# Designing a minibinder for the acetolactate synthase small subunit

Target, acetolactate synthase small subunit: MTYTIMALAANKSGVLTRVSGLFARRGYNIHSISACSTEDENFSRITIELDGDEYMLTQMVKQLDKLIDIKKITYADEKSCIFRELCLVKVKASPEKRSEIIEIKEVYKAKVVDLSPASMILEITGEPNKIDGFIRVIEPYGIMEMARTGVTALSRGGVCIKDLNDYNDLI

Starting binder: SRPAEGAEIKVMVMPNDGTDTVTVIVFAILGDNVYPGMIEILADGDKEAATDRALRRIAVEFDFDLDDLRDAYNQ

Modelled complex:
């Protein structure tokens, strides 16, 4: 099962290295990781997708929470969070198949961002499952290469990760 | 992924190069969500009959209303 972890981390040298090193040393199956600046220049948002069970999730969150640079950490509940990802996919697009690919991209509201005689690049945004479905449908044409950002997530409503306290740990 | 009641339905039928098969894809579209169902089936000299067999299988396997699929295909 895939779980999403959200963390607020200090913008200090080596923070991402320490987070990634924890995953590598302990053999966690990390599906994706993203790290970007936030509205507060002192902090970065880290979003992690973990493949595993609830025990693995609990252990991962506890281990990350012990890192001094991790200021807040929680997991994203599917019903209480918004999830988004961007994917760029380069696909073989022979003249006789191009119209089929265009029809599929219309269904998914994807964009053609590059067109060449034998290929095209498509951009799709949305929840990871929408992107996964798009990729499965496009795959028979021949995926030449693909780049995904990984998921980013925010909790719905007025609750912000910065306002969680240490005794309000998830799991 | 599962289709939601009231979703817009689209059907695509694509012949496969070098084979006697067709690929039938059904999309259930609800807002920004898309739920695909896809079946490759032997045409056996009659692509229309093969398409209807694929729609029947998609209706069972992905919990679609078969009449909705047929209506969308015949649009």
């Amino acid at each position: 099962m895939t779980y999403t972890i959200m963390a607020l981390a200090a913008n200090k040298s080596g923070v991402l290295t320490r987070v990634s090193g924890l995953f590598a040393r302990r053999g966690y199956n990390i599906h994706s990781i993203s790290a970007c600046s936030t509205e507060d220049e002192n902090f970065s948002r880290i979003t992690i997708e973990l493949d595993g069970d609830e025990y693995m999730l609990t252990q991962m969150v506890k281990q990350l929470d012990k890192l001094i640079d991790i200021k807040k950490i929680t997991y994203a509940d599917e019903k209480s969070c918004i999830f988004r990802e961007l994917c760029l996919v380069k696909v073989k697009a022979s003249p006789e198949k191009r119209s089929e690919i265009i029809e599929i991209k219309e269904v998914y509201k994807a964009k053609v961002v590059d067109l060449s005689p034998a290929s095209m690049i498509l951009e799709i945004t949305g929840e990871p499952n929408k992107i996964d479905g798009f990729i499965r449908v496009i795959e028979p044409y021949g995926i030449m290469e693909m780049a995904r950002t990984g998921v980013t997530a925010l909790s719905r409503g007025g609750v912000c990760i910065k306002d969680l306290n240490d005794y309000n740990d998830l799991i | 992924s599962r289709p939601a009641e009231g979703a817009e339905i689209k059907v695509m039928v694509m012949p496969n190069d070098g084979t006697d098969t067709v690929t039938v894809i059904v999309f259930a579209i609800l807002g920004d969500n898309v739920y695909p169902g896809m079946i490759e089936i032997l045409a056996d000299g009659d692509k229309e009959a093969a398409t209807d067999r694929a729609l029947r299988r998609i209706a069972v396997e992905f919990d679609f209303d078969l009449d909705d699929l047929r209506d969308a295909y015949n649009q």

All structures and binding effects described here are predicted by a model, not measured in experiments.

## Step 1: F to Y at position 27

Swapping F to Y at position 27, in the binder's second strand, is predicted to impair binding. F27 rests against the target's V107, Y108 and V137, whereas with Y27 the model cannot place the binder reliably. Tyrosine adds only a hydroxyl, so this greasy patch probably lacks room or a partner for a polar group. The starting design remains the parent sequence, the best so far and the basis for the next swap.

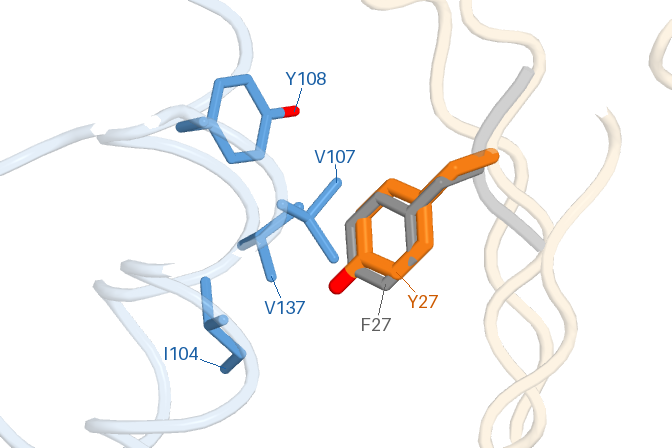
F to Y at position 27, with the old side chain in gray, the new one in orange, and the target's I104, V107, Y108 and V137 in blue. Throughout, dashed lines are the polar contacts of just the one model drawn; some don't hold up in repeat predictions, and the text doesn't count them.

## Step 2: L to P at position 42

With L to P at position 42, in the third strand, predicted affinity increases greatly. Neither residue keeps in touch with the target, but contacts shift elsewhere. The target's R136 gains a backbone hydrogen bond with the binder's P36, packing with M38 and a salt bridge with E61. The binder's M14 leaves the target's E100, and P15 loses its backbone hydrogen bond to the target's K97.

Proline restricts the backbone, so it may act indirectly, changing how the strand meets the target. P42 joins the parent sequence.

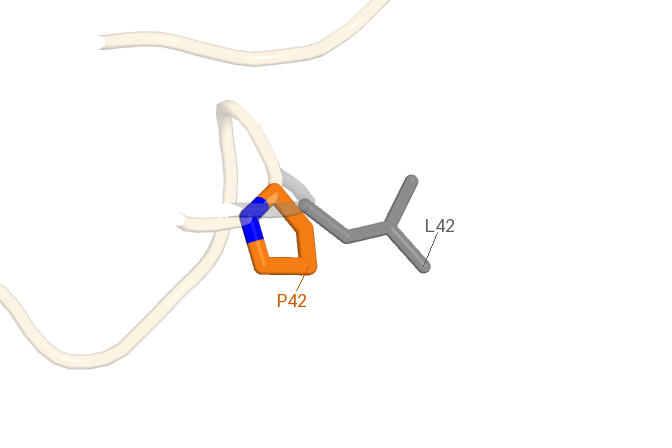
L to P at position 42, with no target residue close enough to draw.

## Step 3: P to V at position 36 and E to P at position 40

Together, P to V at position 36 and E to P at position 40 are predicted to boost binding. Both lie in the third strand. V36 keeps the proline's packing against the target's G133 and V137 but loses the backbone hydrogen bond to R136. Position 40 stays off the interface, and the binder's M14 gains contact with the target's P140.

Valine suits both a strand and a nonpolar surface, but its effect cannot be separated from that of P40. Both swaps carry forward.

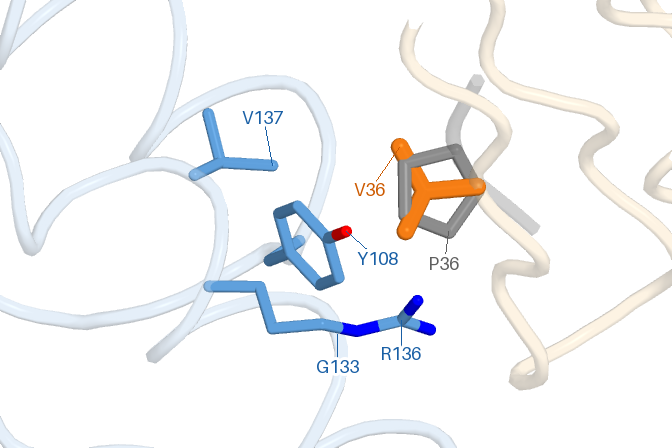
P to V at position 36, near the target's Y108, G133, R136 and V137.

## Step 4: M to R at position 38

Changing M to R at position 38, also in the third strand, is predicted to diminish binding sharply. M38 lies against the target's R136 and V137, which R38 only grazes. The binder also loses the contacts of M14 with the target's P140, D32 with K130, and V36 with G133. A positive charge beside the target's R136 is probably repelled, and it covers V137 poorly. M38 stays.

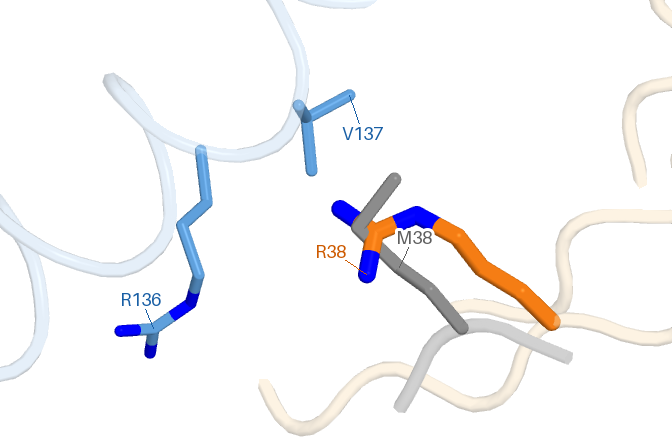
M to R at position 38, beside the target's R136 and V137.

## Step 5: M to R at position 14

M to R at position 14, in the first strand, is predicted to improve binding. M14 leans on the target's P140 and Y141, while R14 hydrogen bonds to Y141 and to the backbone of V137. Arginine carries hydrogen bond donors on a long, flexible chain, which plausibly lets it reach polar groups that methionine cannot satisfy. R14 enters the parent sequence.

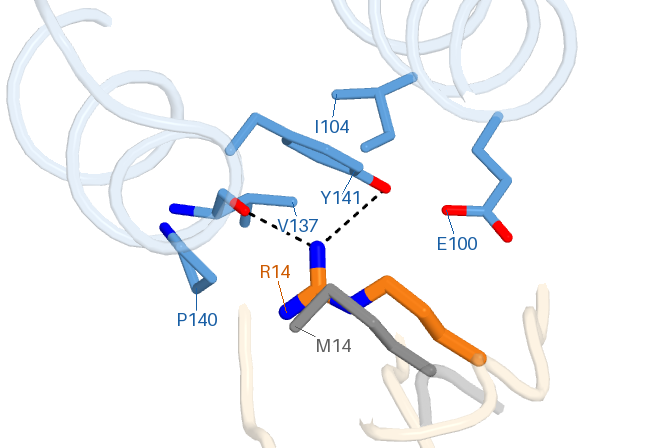
M to R at position 14, among the target's E100, I104, V137, P140 and Y141.

## Step 6: P to F at position 15 and Y to F at position 35

Combining P to F at position 15 with Y to F at position 35 leaves predicted affinity about the same. In the first strand, P15 only brushes the target's E100, and F15 finds no lasting partner. In the third, removing the hydroxyl from Y35 loosens its contact with the target's N129. These contacts seem to matter little, and neither swap is kept.

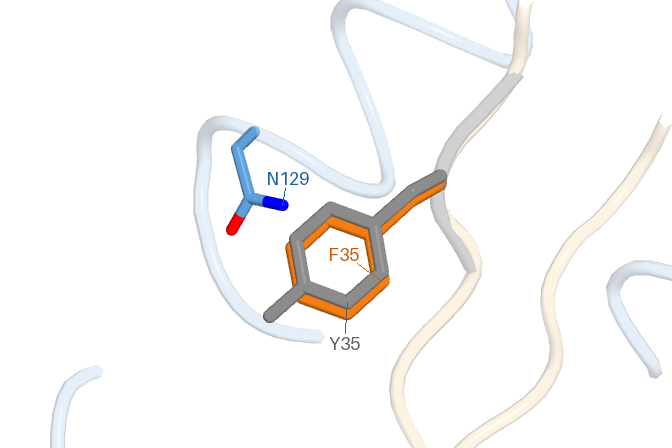
Y to F at position 35, next to the target's N129.

## Step 7: I to L at position 25

I to L at position 25, in the second strand, makes little difference to predicted binding. I25 sits against the target's V137, and L25 reaches it only lightly. The two side chains share size and greasiness but branch differently, so the exact fit here appears forgiving. The parent sequence keeps I25.

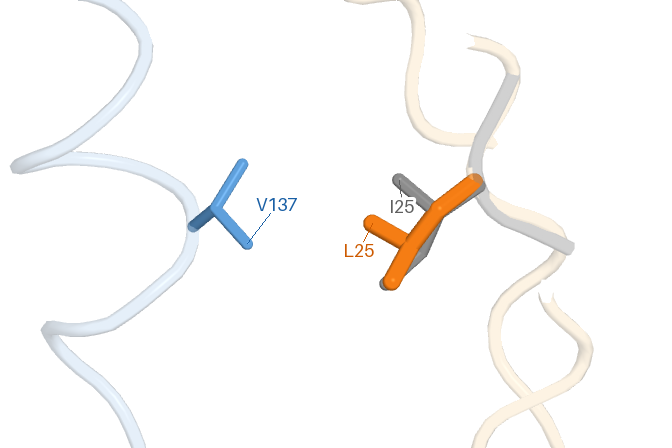
I to L at position 25, next to the target's V137.

## Step 8: P to L at position 15 and D to E at position 32

With P to L at position 15 and D to E at position 32, the design is about as likely to bind, by the model. L15 gives up the proline's faint contact with the target's E100. In a binder loop, E32 preserves the backbone hydrogen bond to the target's K130 but loses the salt bridge D32 makes with R84. The binder's R14 gains packing against the target's Y141. The salt bridge may be dispensable, or its loss offset. Neither swap carries forward.

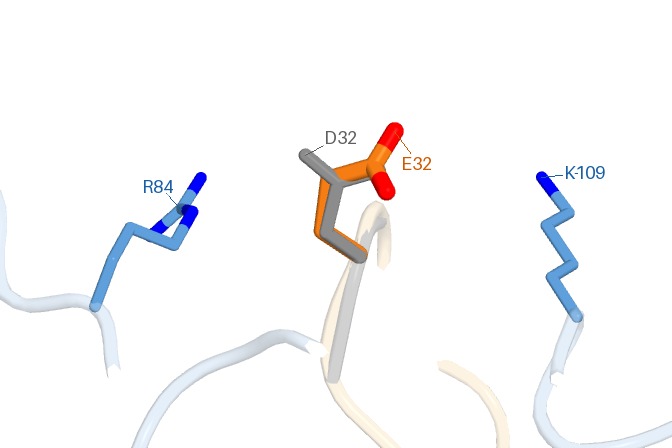
D to E at position 32, near the target's R84 and K109.

## Step 9: M to L at position 12

Predicted affinity holds steady after M to L at position 12, in the first strand. M12 spans the target's E100, E103 and I104, while the shorter L12 retains only I104. This suggests that the hydrophobic contact with I104 is the useful part. M12 remains.

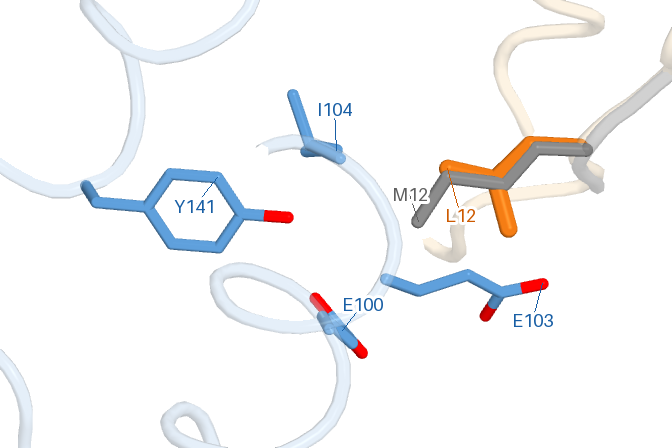
M to L at position 12, near the target's E100, E103, I104 and Y141.

## Step 10: R to N at position 14 and V to I at position 34

The design carrying R to N at position 14 and V to I at position 34 is expected to be a much weaker binder. In the parent sequence, R14 hydrogen bonds to the target's V137 and Y141, and V34, in the third strand, meets the target's Y108. The variant has no trustworthy bound arrangement to compare. Asparagine may be too short and isoleucine too bulky, but neither can be singled out. Both are dropped.

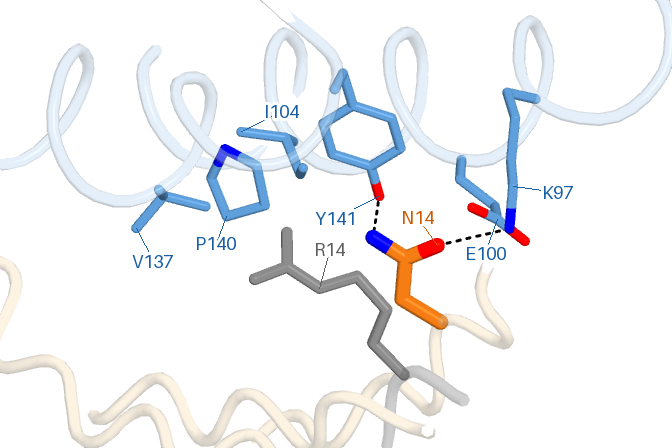
R to N at position 14, among the target's K97, E100, I104, V137, P140 and Y141.

## Step 11: D to E at position 32

On its own, D to E at position 32 has no clear effect on predicted binding. This time E32 keeps both the salt bridge with the target's R84 and the backbone hydrogen bond to K130. The loop seems to accommodate either length of acidic side chain. D32 is retained.

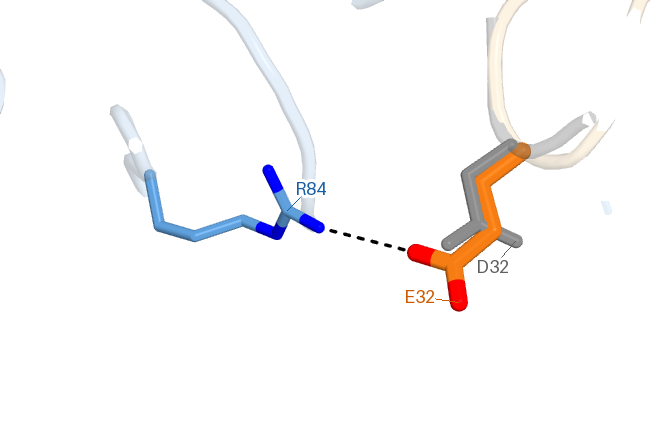
D to E at position 32, beside the target's R84.

## Step 12: K to I at position 10 and V to I at position 34

Predicted affinity decreases when K to I at position 10 accompanies V to I at position 34. In the first strand, I10 settles against the target's V107, which K10 scarcely reaches. I34 keeps the contact with the target's Y108 and adds V107 and a backbone hydrogen bond to N129. The binder's N33 engages the target's E127, and R2 forms a salt bridge with E78.

However, the binder's I29 loses the target's V107, D32 loses K130, and F62 loses N129. The added bulk may displace neighbors that already fit, though either swap could be responsible. The parent sequence is unchanged.

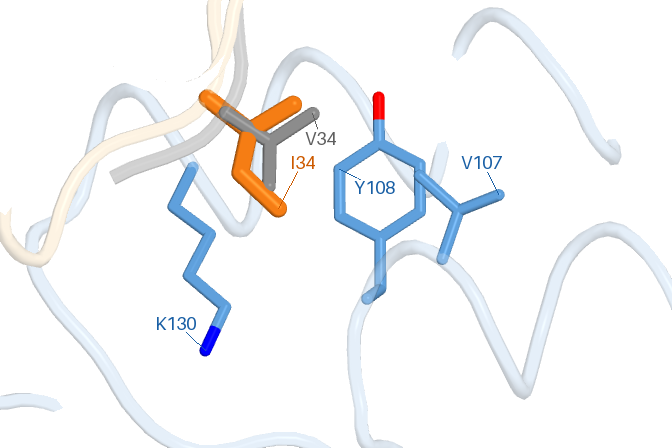
V to I at position 34, near the target's V107, Y108 and K130.

## Step 13: R to Y at position 14

After R to Y at position 14, the design is less likely to bind, by the model. The arginine's hydrogen bonds to the target's V137 and Y141 give way to ring packing against E100 and I104 and a hydrogen bond to E103. The binder's M12 loses its own hold on the target's E100 and I104. Tyrosine thus appears to take over a neighbor's space while leaving arginine's partners behind. R14 stays.

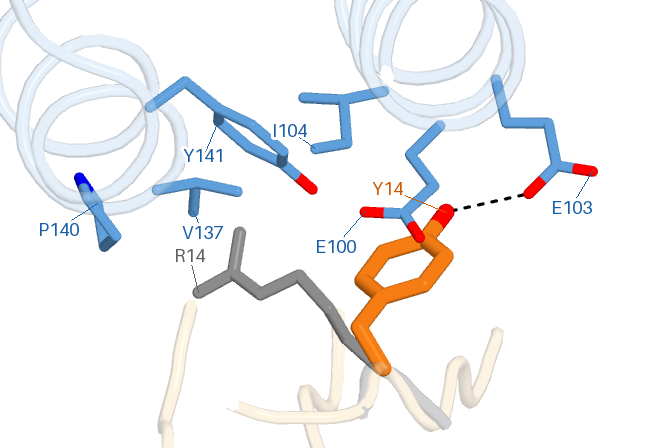
R to Y at position 14, among the target's E100, E103, I104, V137, P140 and Y141.

## Step 14: Y to L at position 73

Y to L at position 73, in the binder's second helix, leaves predicted binding essentially level. Neither side chain maintains contact with the target, consistent with a position outside the interface. The swap is not adopted.

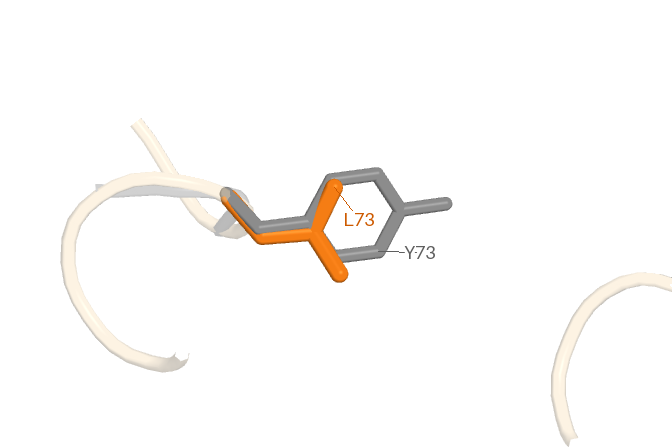
Y to L at position 73, with no target residue near enough to show.

## Step 15: V to A at position 36 and M to H at position 38

Pairing V to A at position 36 with M to H at position 38 is predicted to impair binding. A36 loses the valine's contact with the target's G133 and only skims Y108 and V137. H38 keeps the target's V137 but lets go of R136. The binder's R14 gains packing with the target's P140 and Y141, as does V34 with V107, while F62 loses N129.

A smaller residue and a more polar one probably cover this helix less well, though their separate effects are unknown. Neither is kept.

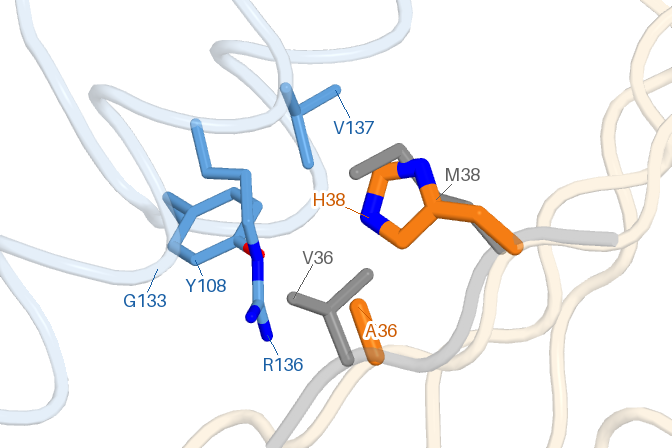
V to A at position 36 and M to H at position 38, near the target's Y108, G133, R136 and V137.

## Step 16: M to G at position 12

M to G at position 12 gives what is expected to be a weaker binder. Without a side chain, G12 loses the target's E100, E103 and I104. Since leucine is tolerated while touching only I104, losing that hydrophobic contact is a likely cause. Glycine may also loosen the strand. M12 stays.

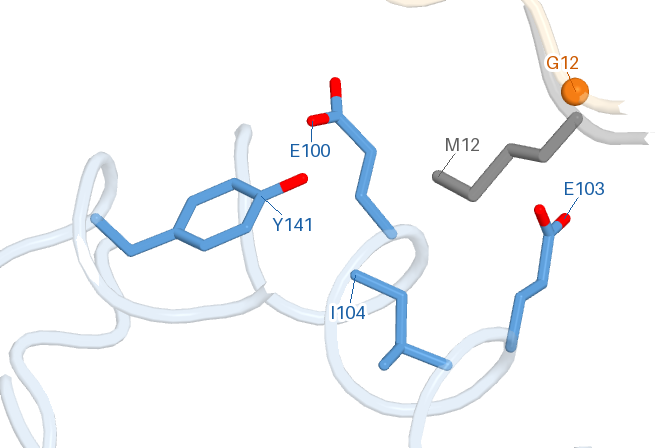
M to G at position 12, near the target's E100, E103, I104 and Y141.

## Step 17: V to D at position 34

With V to D at position 34, predicted affinity decreases steeply. Like valine, D34 touches the target's Y108, and it adds contact with K130 and a backbone hydrogen bond to N129. The binder's D32 loses its backbone hydrogen bond to the target's K130. Pressing a charge against the aromatic ring, without a salt bridge to repay the loss of water, probably outweighs the gains. V34 remains.

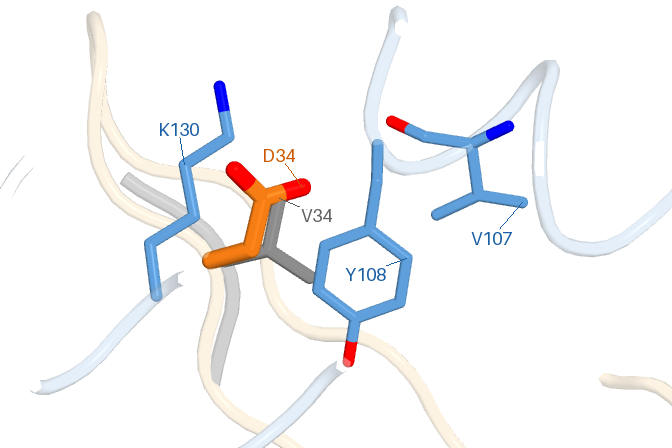
V to D at position 34, near the target's V107, Y108 and K130.

## Step 18: D to G at position 63

Predicted affinity scarcely moves with D to G at position 63. This binder loop position has no persistent target contact with either residue, and it seems to tolerate glycine's flexibility. The parent sequence keeps D63.

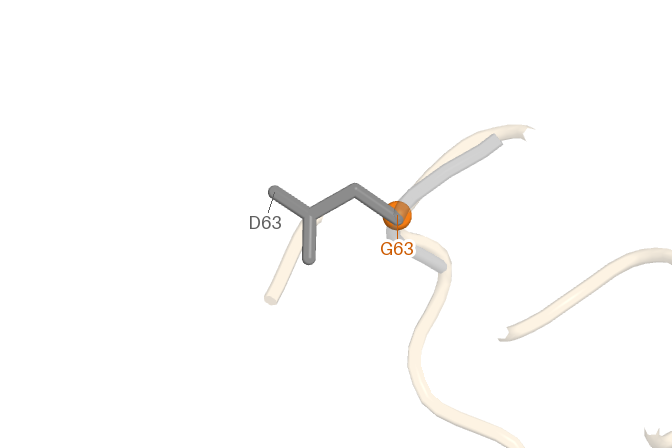
D to G at position 63, with no target residue within drawing range.

## The resulting design

The best design carries M to R at position 14, P to V at position 36, E to P at position 40 and L to P at position 42. It is expected to be a much stronger binder than the starting design, and its interface is modelled with confidence.

Final binder: SRPAEGAEIKVMVRPNDGTDTVTVIVFAILGDNVYVGMIPIPADGDKEAATDRALRRIAVEFDFDLDDLRDAYNQ

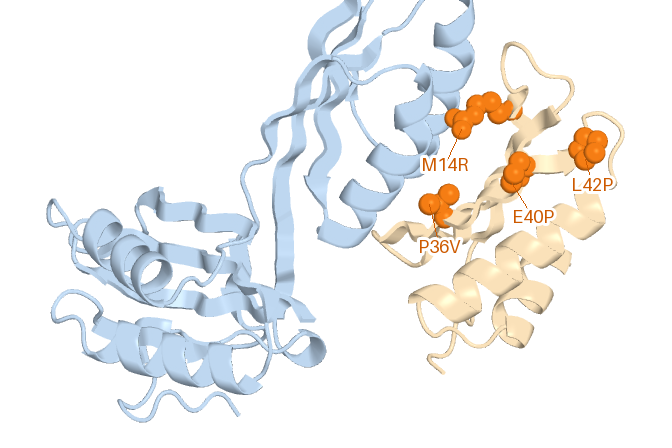
The final complex, with the target in pale blue, the binder in pale orange, and side chains that differ from the start as orange spheres.

## What this target wants from a binder

The predictions favor nonpolar strand residues covering the target's helical surface around I104, V107, Y108 and V137. On the binder, this means phenylalanine at 27, valine at 34 and methionine at 38, supported by I25, I29 and V36. Position 12 takes methionine or leucine, and position 25 also accepts leucine. Proline at 42 is favored despite lying off the interface, while P40 is supported only together with V36.

Around this patch, the model prefers arginine at binder position 14, reaching the target's Y141 and V137 backbone. Acidic binder residues meet target charges, D17 with K97, D32 with R84, and E61 with R136, although how much each contributes is uncertain. The binder's Y35 and F62 rest against the target's N129.

The predictions disfavor a hydroxyl on the ring at 27, a negative charge at 34, a positive charge at 38, glycine at 12 and tyrosine at 14. Added contacts are no guarantee of higher predicted affinity, particularly when they displace a neighbor or bury a charge.